A tryptophan, set in a loop beside a histidine, a tyrosine and a glutamine, marks the site on this target, a DJ-1/PfpI domain-containing protein from an Alphaproteobacteria bacterium. The binder is a nanobody. Every structure and binding effect here is a computed estimate, plausible but never measured.

Target sequence: MLVLPGGVKALEKLRQEKHVPAFIARWNERRKPIASTCHGAQLLISAKVAKGRKLSAYYSIEDDVNNAGAQYVNAPFVVDGNLVSSPHYQWMGEWMNAAIDLARKA

Starting nanobody: QVQLQESGGGLVQAGGSLRLSCAASGSTFGISNMGWYRQAPGKQRELLASIDKKGGAVYADSVKDRFTISRDNAKNTVYLQINSLKPEDTAVYYCNSFKMIDEDEAYQYWGQGTQVTVSS

Co-folded model of the target and the binder:
Amino acid sequence: MLVLPGGVKALEKLRQEKHVPAFIARWNERRKPIASTCHGAQLLISAKVAKGRKLSAYYSIEDDVNNAGAQYVNAPFVVDGNLVSSPHYQWMGEWMNAAIDLARKA
Amino acid sequence: QVQLQESGGGLVQAGGSLRLSCAASGSTFGISNMGWYRQAPGKQRELLASIDKKGGAVYADSVKDRFTISRDNAKNTVYLQINSLKPEDTAVYYCNSFKMIDEDEAYQYWGQGTQVTVSS
């Protein structure tokens, strides 16, 4: 399972490293489980794997998610195929339980 | 402060249905987003469904085909229709209200719960 945590400063650097978005794209091409939270969706956008998906993310990047061709959903967690996403660490328990359930099915 | 009261639980045979209700009272600012959880003995509380103020609903994968969340904003009430019940659905069911205030001030309010018991 690939976990994309929050952290704006780390994500700003990681999304500029060509190998990071490329790895995420290959992971998603294999339909392997991805769990993203908060700003972690910025890596999904840079990897070009957000288009056509329902997902949640940090509240301030709703427009970024929508403009990337995804559907932003404000909920404790959102399951869309191999992707489980959540907007905020207040939902860490709910998000991680859903991600573990997804990984057990994969 | 928001106060939540669940109702509609009880004893039901496997394959049966129940409609749970959660009435909200107190501050009107506290009912923007609503959720249903359950907790079986010896297990952690799990989120089953949530619904935003516009009616957008999401579900846990385990219940998505059997449970339906809905809301009546005029009555400040949220519902959970629980169908095709199994003994494994036996739990205390909790209503919760949560609001997102500037992301760092999110709060949750909980009801006292309603028991659902499914006999085989």

Numbering runs sequentially along each chain. Mutations name binder positions, and the residues they touch belong to the target. Initially, CDR3 covers the tryptophan, target W91, while CDR2 and the framework meet target A75, P76 and F77. Each candidate is compared with the parent, the best design so far.

The first candidate is S50K+D104G+Q108V. In the parent, S50 rests on target P76, D104 grazes H88 and Q108 lies against W91. Predicted affinity decreases sharply. No reliable pose emerges, so crowding of the proline by the long lysine is only a possibility.

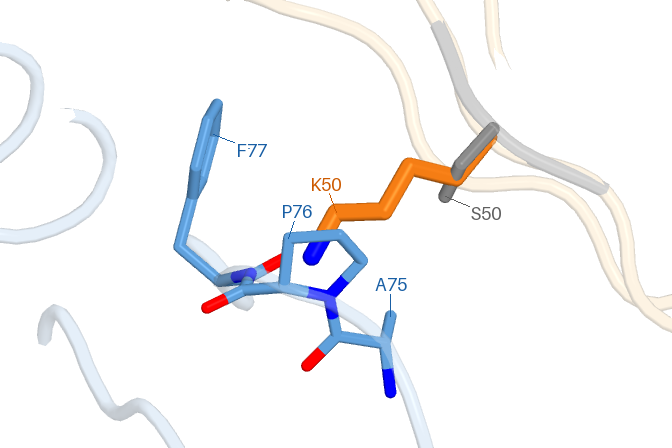
S50K laid onto the parent's pose near target A75, P76 and F77, with the old side chain gray, the new one orange and target residues blue. Dashes in these pictures mark polar contacts in a single prediction; some don't hold up in repeat predictions, and the text doesn't count them.

V58L+E103Y+Q108Y enlarges V58, which touches target A75; E103, which meets Y58 and makes a backbone hydrogen bond to H88; and Q108, on W91. The result is a large decrease in predicted affinity. The binder's placement becomes uncertain, perhaps because the added bulk does not fit.

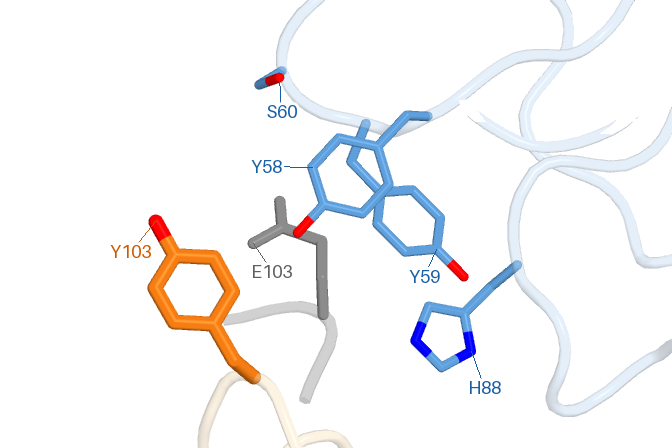
E103Y laid onto the parent's pose beside target Y58, Y59 and H88.

S50R+F98V+Q108T alters the cover over target P76 and W91, both of which binder F98 touches. Predicted affinity falls steeply, and the pose is unresolved. Valine probably cannot span the two rings as phenylalanine does, though the other mutations may share the blame.

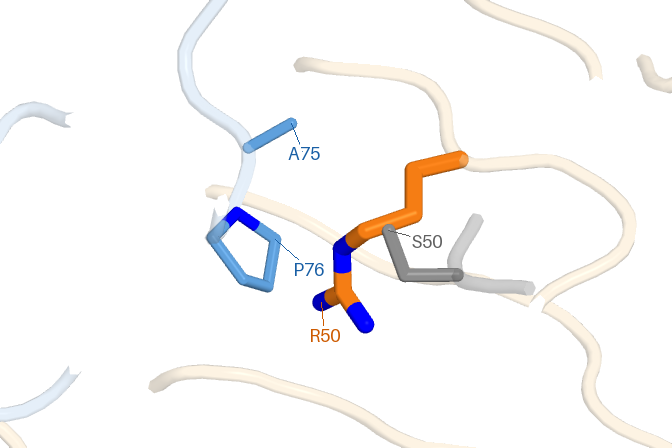
S50R near target A75 and P76.

In S50R+Y59T+E103R, arginines replace the residues on target P76 and Y58, and threonine replaces binder Y59, which brushes target F77. Predicted affinity again decreases greatly. There are no dependable contacts to inspect, leaving the effects of size and added positive charge entangled.

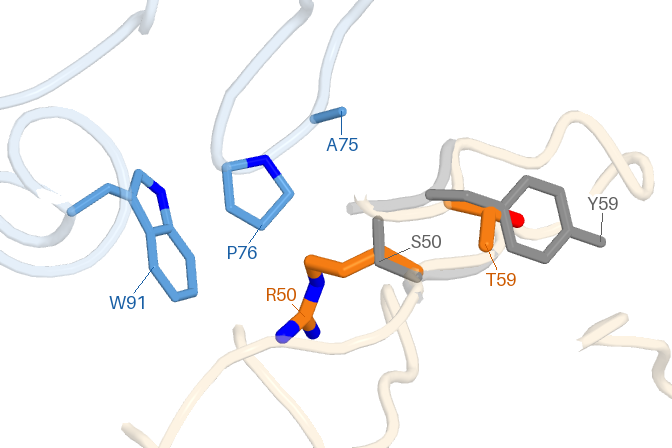
S50R+Y59T laid onto the parent's pose near target A75, P76 and W91.

S50N+Y59P+A106P changes the serine on target P76 and two marginal contacts, binder Y59 near F77 and A106 near Q90. A large drop in predicted affinity follows, with no settled pose. Prolines restrict the backbone and lack an amide hydrogen, so they may distort the binding surface.

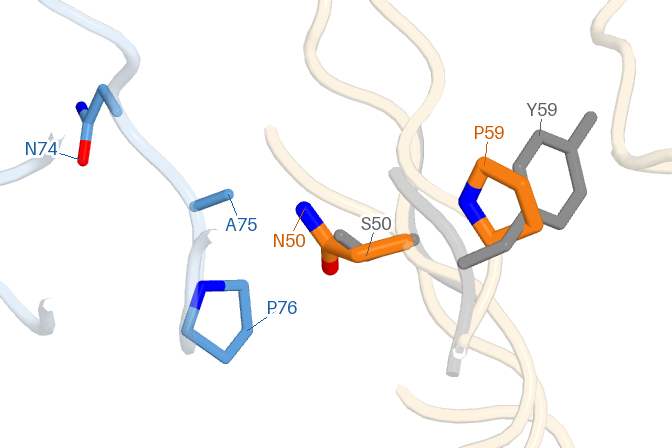
S50N+Y59P laid onto the parent's pose by target N74, A75 and P76.

M100E+A106L+Q108N reworks CDR3, where M100 lies against target Y59, Q90 and W91, A106 skims Q90, and Q108 meets W91. Predicted affinity decreases. The modelled complex is too uncertain to show which mutation is responsible.

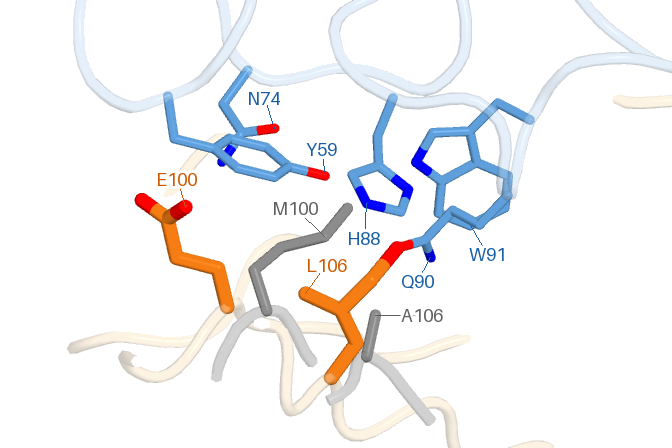
M100E+A106L among target Y59, N74, H88, Q90 and W91.

S50N+F98H+D104E replaces S50 on target P76, F98 on P76 and W91, and D104 at the edge of H88. This candidate has lower predicted affinity and no clear placement. Histidine keeps a ring, but may be too polar for that hydrophobic patch.

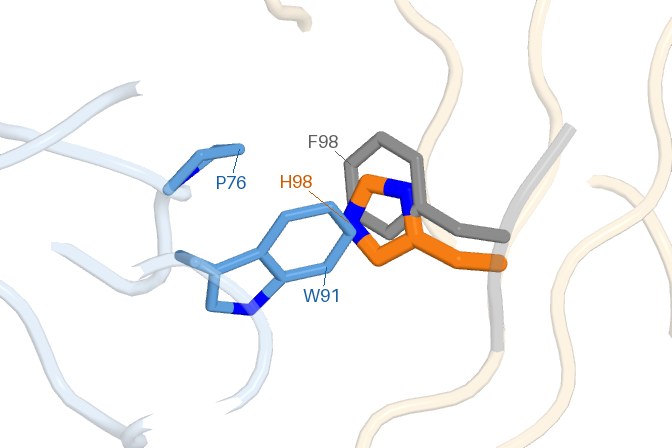
F98H beside target P76 and W91.

D104Y alone replaces the aspartate that grazes target H88. Predicted affinity increases, and this becomes the parent. The pose shifts: Y104 makes a backbone hydrogen bond to target Y89, binder D52 bonds to the backbone of target N74, and binder K54 forms a salt bridge with target E62. Binder D61 loses its bridge to target K105, while F98 leaves P76 and M100 leaves W91. The benefit seems to come from reseating the binder, since the new ring shows no packing of its own.

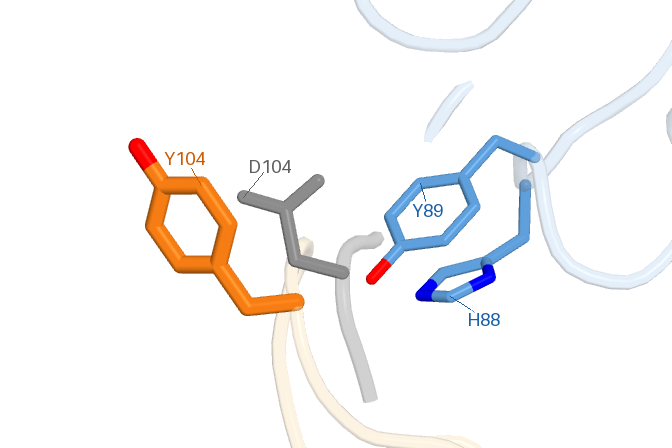
D104Y near target H88 and Y89, with the old binder laid onto the new pose.

G56N+K99R+A106M changes G56, lightly touching target V73; K99, with no lasting contact; and A106, now against H88. Predicted affinity decreases markedly. Without a trustworthy pose, the contacts offer no explanation.

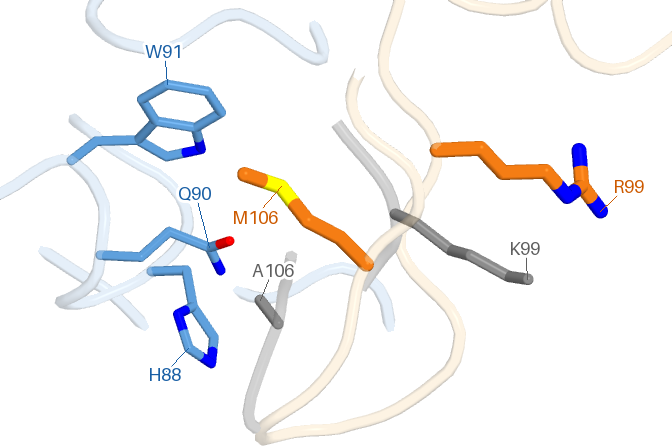
K99R+A106M with target H88, Q90 and W91.

S50R+K54R+A106T replaces the serine on target P76, the lysine paired with E62 and the alanine on H88. Predicted affinity drops far below the parent's, and placement is unreliable. K54R preserves the charge, which tentatively points toward the other two mutations.

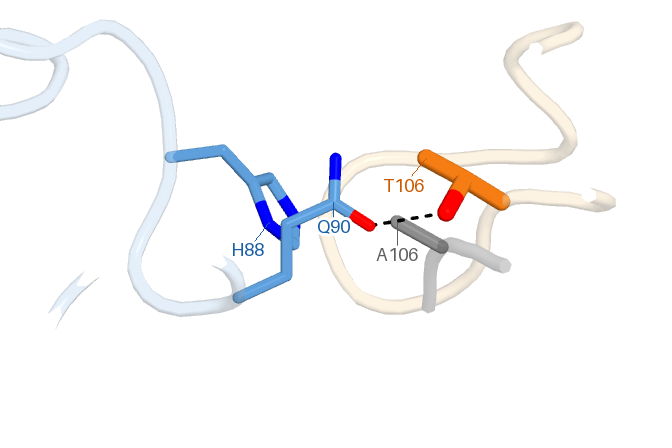
A106T beside target H88 and Q90.

S50G+G56N+A106L removes the side chain on target P76 and enlarges the residues by V73 and H88. The decrease in predicted affinity is large. Yet N56 bonds to target Q71 and the Y72 backbone, L106 reaches H88, Q90 and W91, and binder S32 and N33 bond to N74. G50 loses steady contact, and F98 moves from target H88 and Q90 to N74. Losing the serine may outweigh these gains, but the contacts alone do not explain the result.

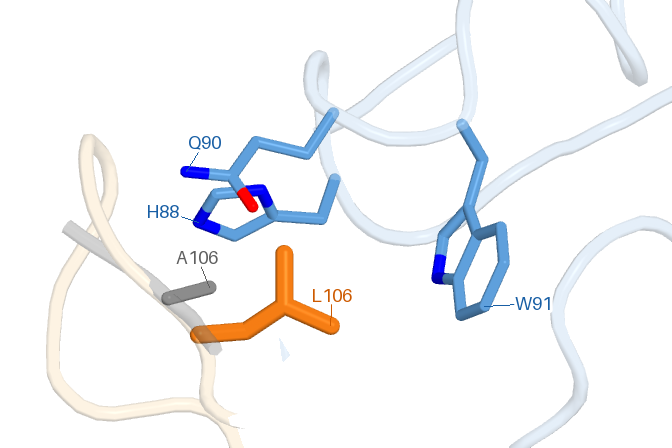
A106L with target H88, Q90 and W91.

E103Y+Y104F+Q108Y changes E103, backbone-bonded to target Y58 and H88; Y104, backbone-bonded to Y89; and Q108, on W91. Predicted affinity falls heavily, with no dependable pose. E103Y+Q108Y also featured in an earlier decrease, suggesting that at least one of these tyrosines fits poorly.

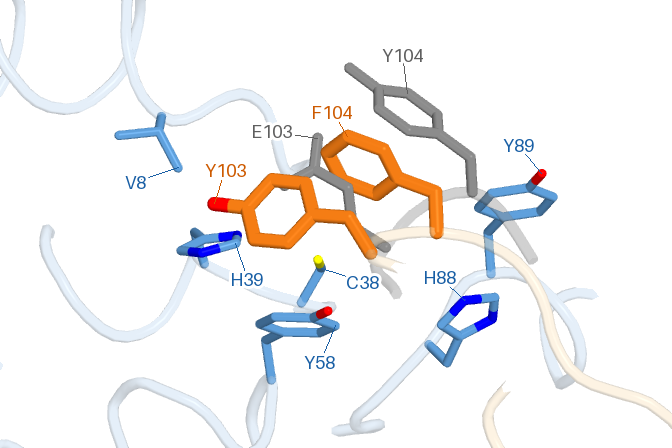
E103Y+Y104F laid onto the parent's pose near target H39, Y58, H88 and Y89.

A106M by itself lengthens the side chain against target H88. Predicted affinity decreases strongly, and the pose becomes uncertain. In this parent, methionine is evidently hard to accommodate.

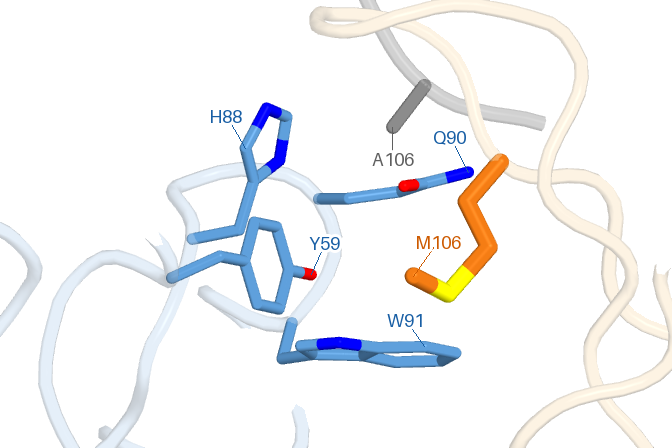
A106M among target Y59, H88, Q90 and W91.

N33T+I101L+A106M combines that mutation with changes to N33, which brushes target N74, A75, P76 and W91, and I101, backbone-bonded to target Y59. Predicted affinity increases, and all three carry forward. T33 bonds to both backbone and side chain of target N74, and L101 keeps its backbone bond. M106 spreads over target H88, Q90 and W91, adding a backbone bond to Q90. Binder F98 moves from H88 and Q90 onto N74, A75 and P76, while V58 leaves A75. The accompanying mutations may make room for methionine by shifting F98, though their separate roles are unknown.

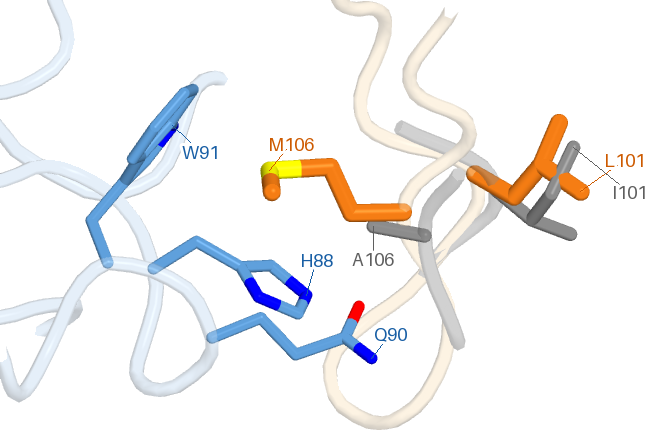
I101L+A106M with target H88, Q90 and W91.

G56N+A57T+Q108N alters G56, near target V73; A57, backbone-bonded to target K54; and Q108, on W91. Predicted affinity rises, making this the parent. N56 lies against target V73 and bonds to Q71 and the Y72 backbone. T57 and N108 keep the earlier contacts, and binder V58 regains A75. The N56 amide, able to donate and accept hydrogen bonds, is a plausible contributor, but its presence in earlier decreases shows that context matters.

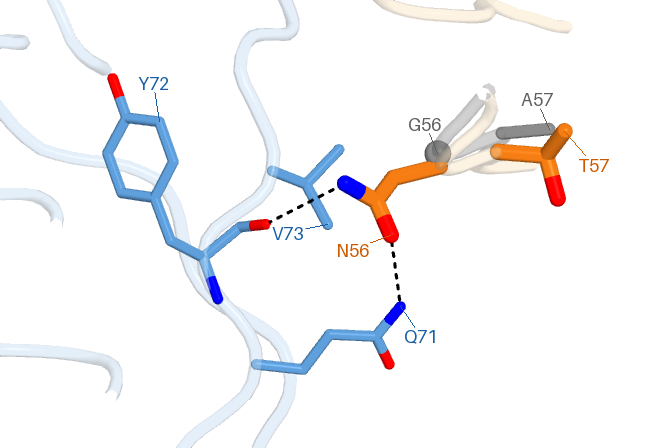
G56N+A57T alongside target Q71, Y72 and V73.

M100L+L101Y+E105S changes M100, nestled among target Y58, Y59, P87 and H88; L101, backbone-bonded to Y59; and E105, grazing H88 and Q90. Predicted affinity decreases substantially. L100 no longer reaches target P87, Y101 only skims Y59, and S105 has no steady partner. Backbone bonds from binder D102 and E103 to H88, and from M106 to Q90, disappear, suggesting that the loop has lifted from its seat.

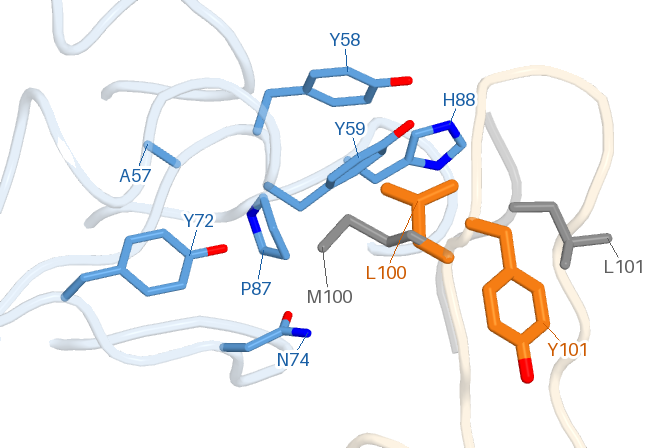
M100L+L101Y among target Y58, Y59, P87 and H88.

T33R+S50T+N108R replaces T33, bonded to target N74; S50, now only brushing N74, A75 and P76; and N108, on W91. A steep fall in predicted affinity results. No pose is convincing, and the arginines may simply be too long for places held by compact polar residues.

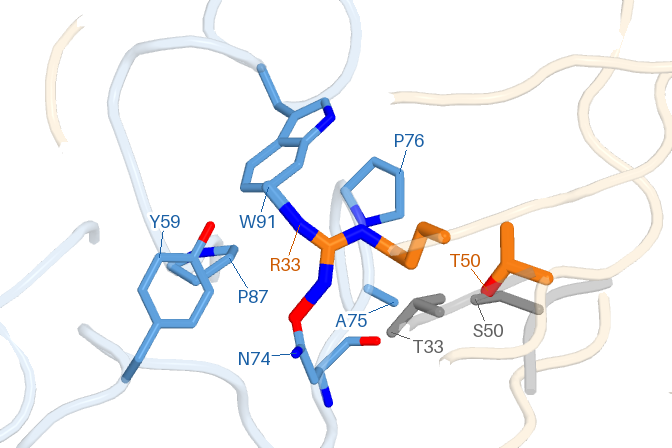
T33R+S50T near target N74, A75, P76 and W91.

K53R+M100E+Y107D puts an acid in place of the methionine among target Y58, Y59, P87 and H88, and changes two residues without steady contacts. Predicted affinity increases, and the mutations are kept. E100 still touches target Y59 and H88 and bonds to N74, while R53 and D107 remain unengaged. T33 loses its bond to the N74 side chain, and L101 its bond to target Y59. Glutamate may suit this pose by combining an unbranched stem with a hydrogen-bonding tip, though its effect is not isolated.

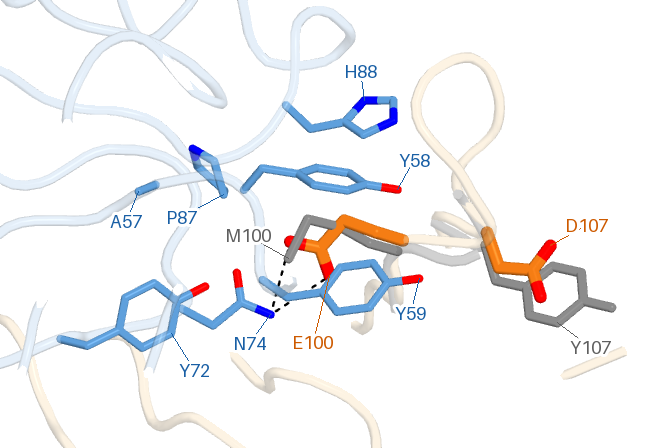
M100E+Y107D with target Y58, Y59, N74 and H88.

This is the best design overall, with predicted affinity far above the start. It carries N33T+K53R+G56N+A57T+M100E+I101L+D104Y+A106M+Y107D+Q108N.

Final nanobody: QVQLQESGGGLVQAGGSLRLSCAASGSTFGISTMGWYRQAPGKQRELLASIDRKGNTVYADSVKDRFTISRDNAKNTVYLQINSLKPEDTAVYYCNSFKELDEYEMDNYWGQGTQVTVSS

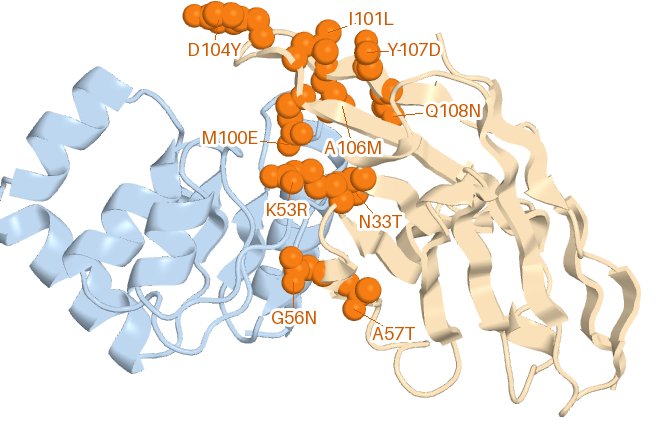
The whole final complex, with the target pale blue, the binder pale orange and side chains that differ from the start as orange spheres.

The predictions favor a binder that covers the target's rings and hydrogen-bonds along its loops. Aromatic F98 spans target P76 and W91, flexible M106 lies across H88, Q90 and W91, and binder N108 and W110 also meet that tryptophan. Hydrophobic L47 covers target P76 and F77, and V58 covers V73 and V78. Binder positions 102 to 104 make backbone bonds to target Y58 and H88 through Q90, with tyrosine at 104 the only individually demonstrated gain in predicted affinity.

Along target Q71 to N74, the models favor polar partners: compact T33, D52 and N56, and the longer E100. Binder K54 supplies a positive charge for target E62.

The predictions argue against replacing binder S50 or F98, placing tyrosine at 101, 103 or 108, or putting arginine at 33, 103 or 108, although all these changes appear only in combinations. They also caution against judging a mutation apart from its neighbors: methionine at 106 is disfavored alone but favored alongside N33T+I101L.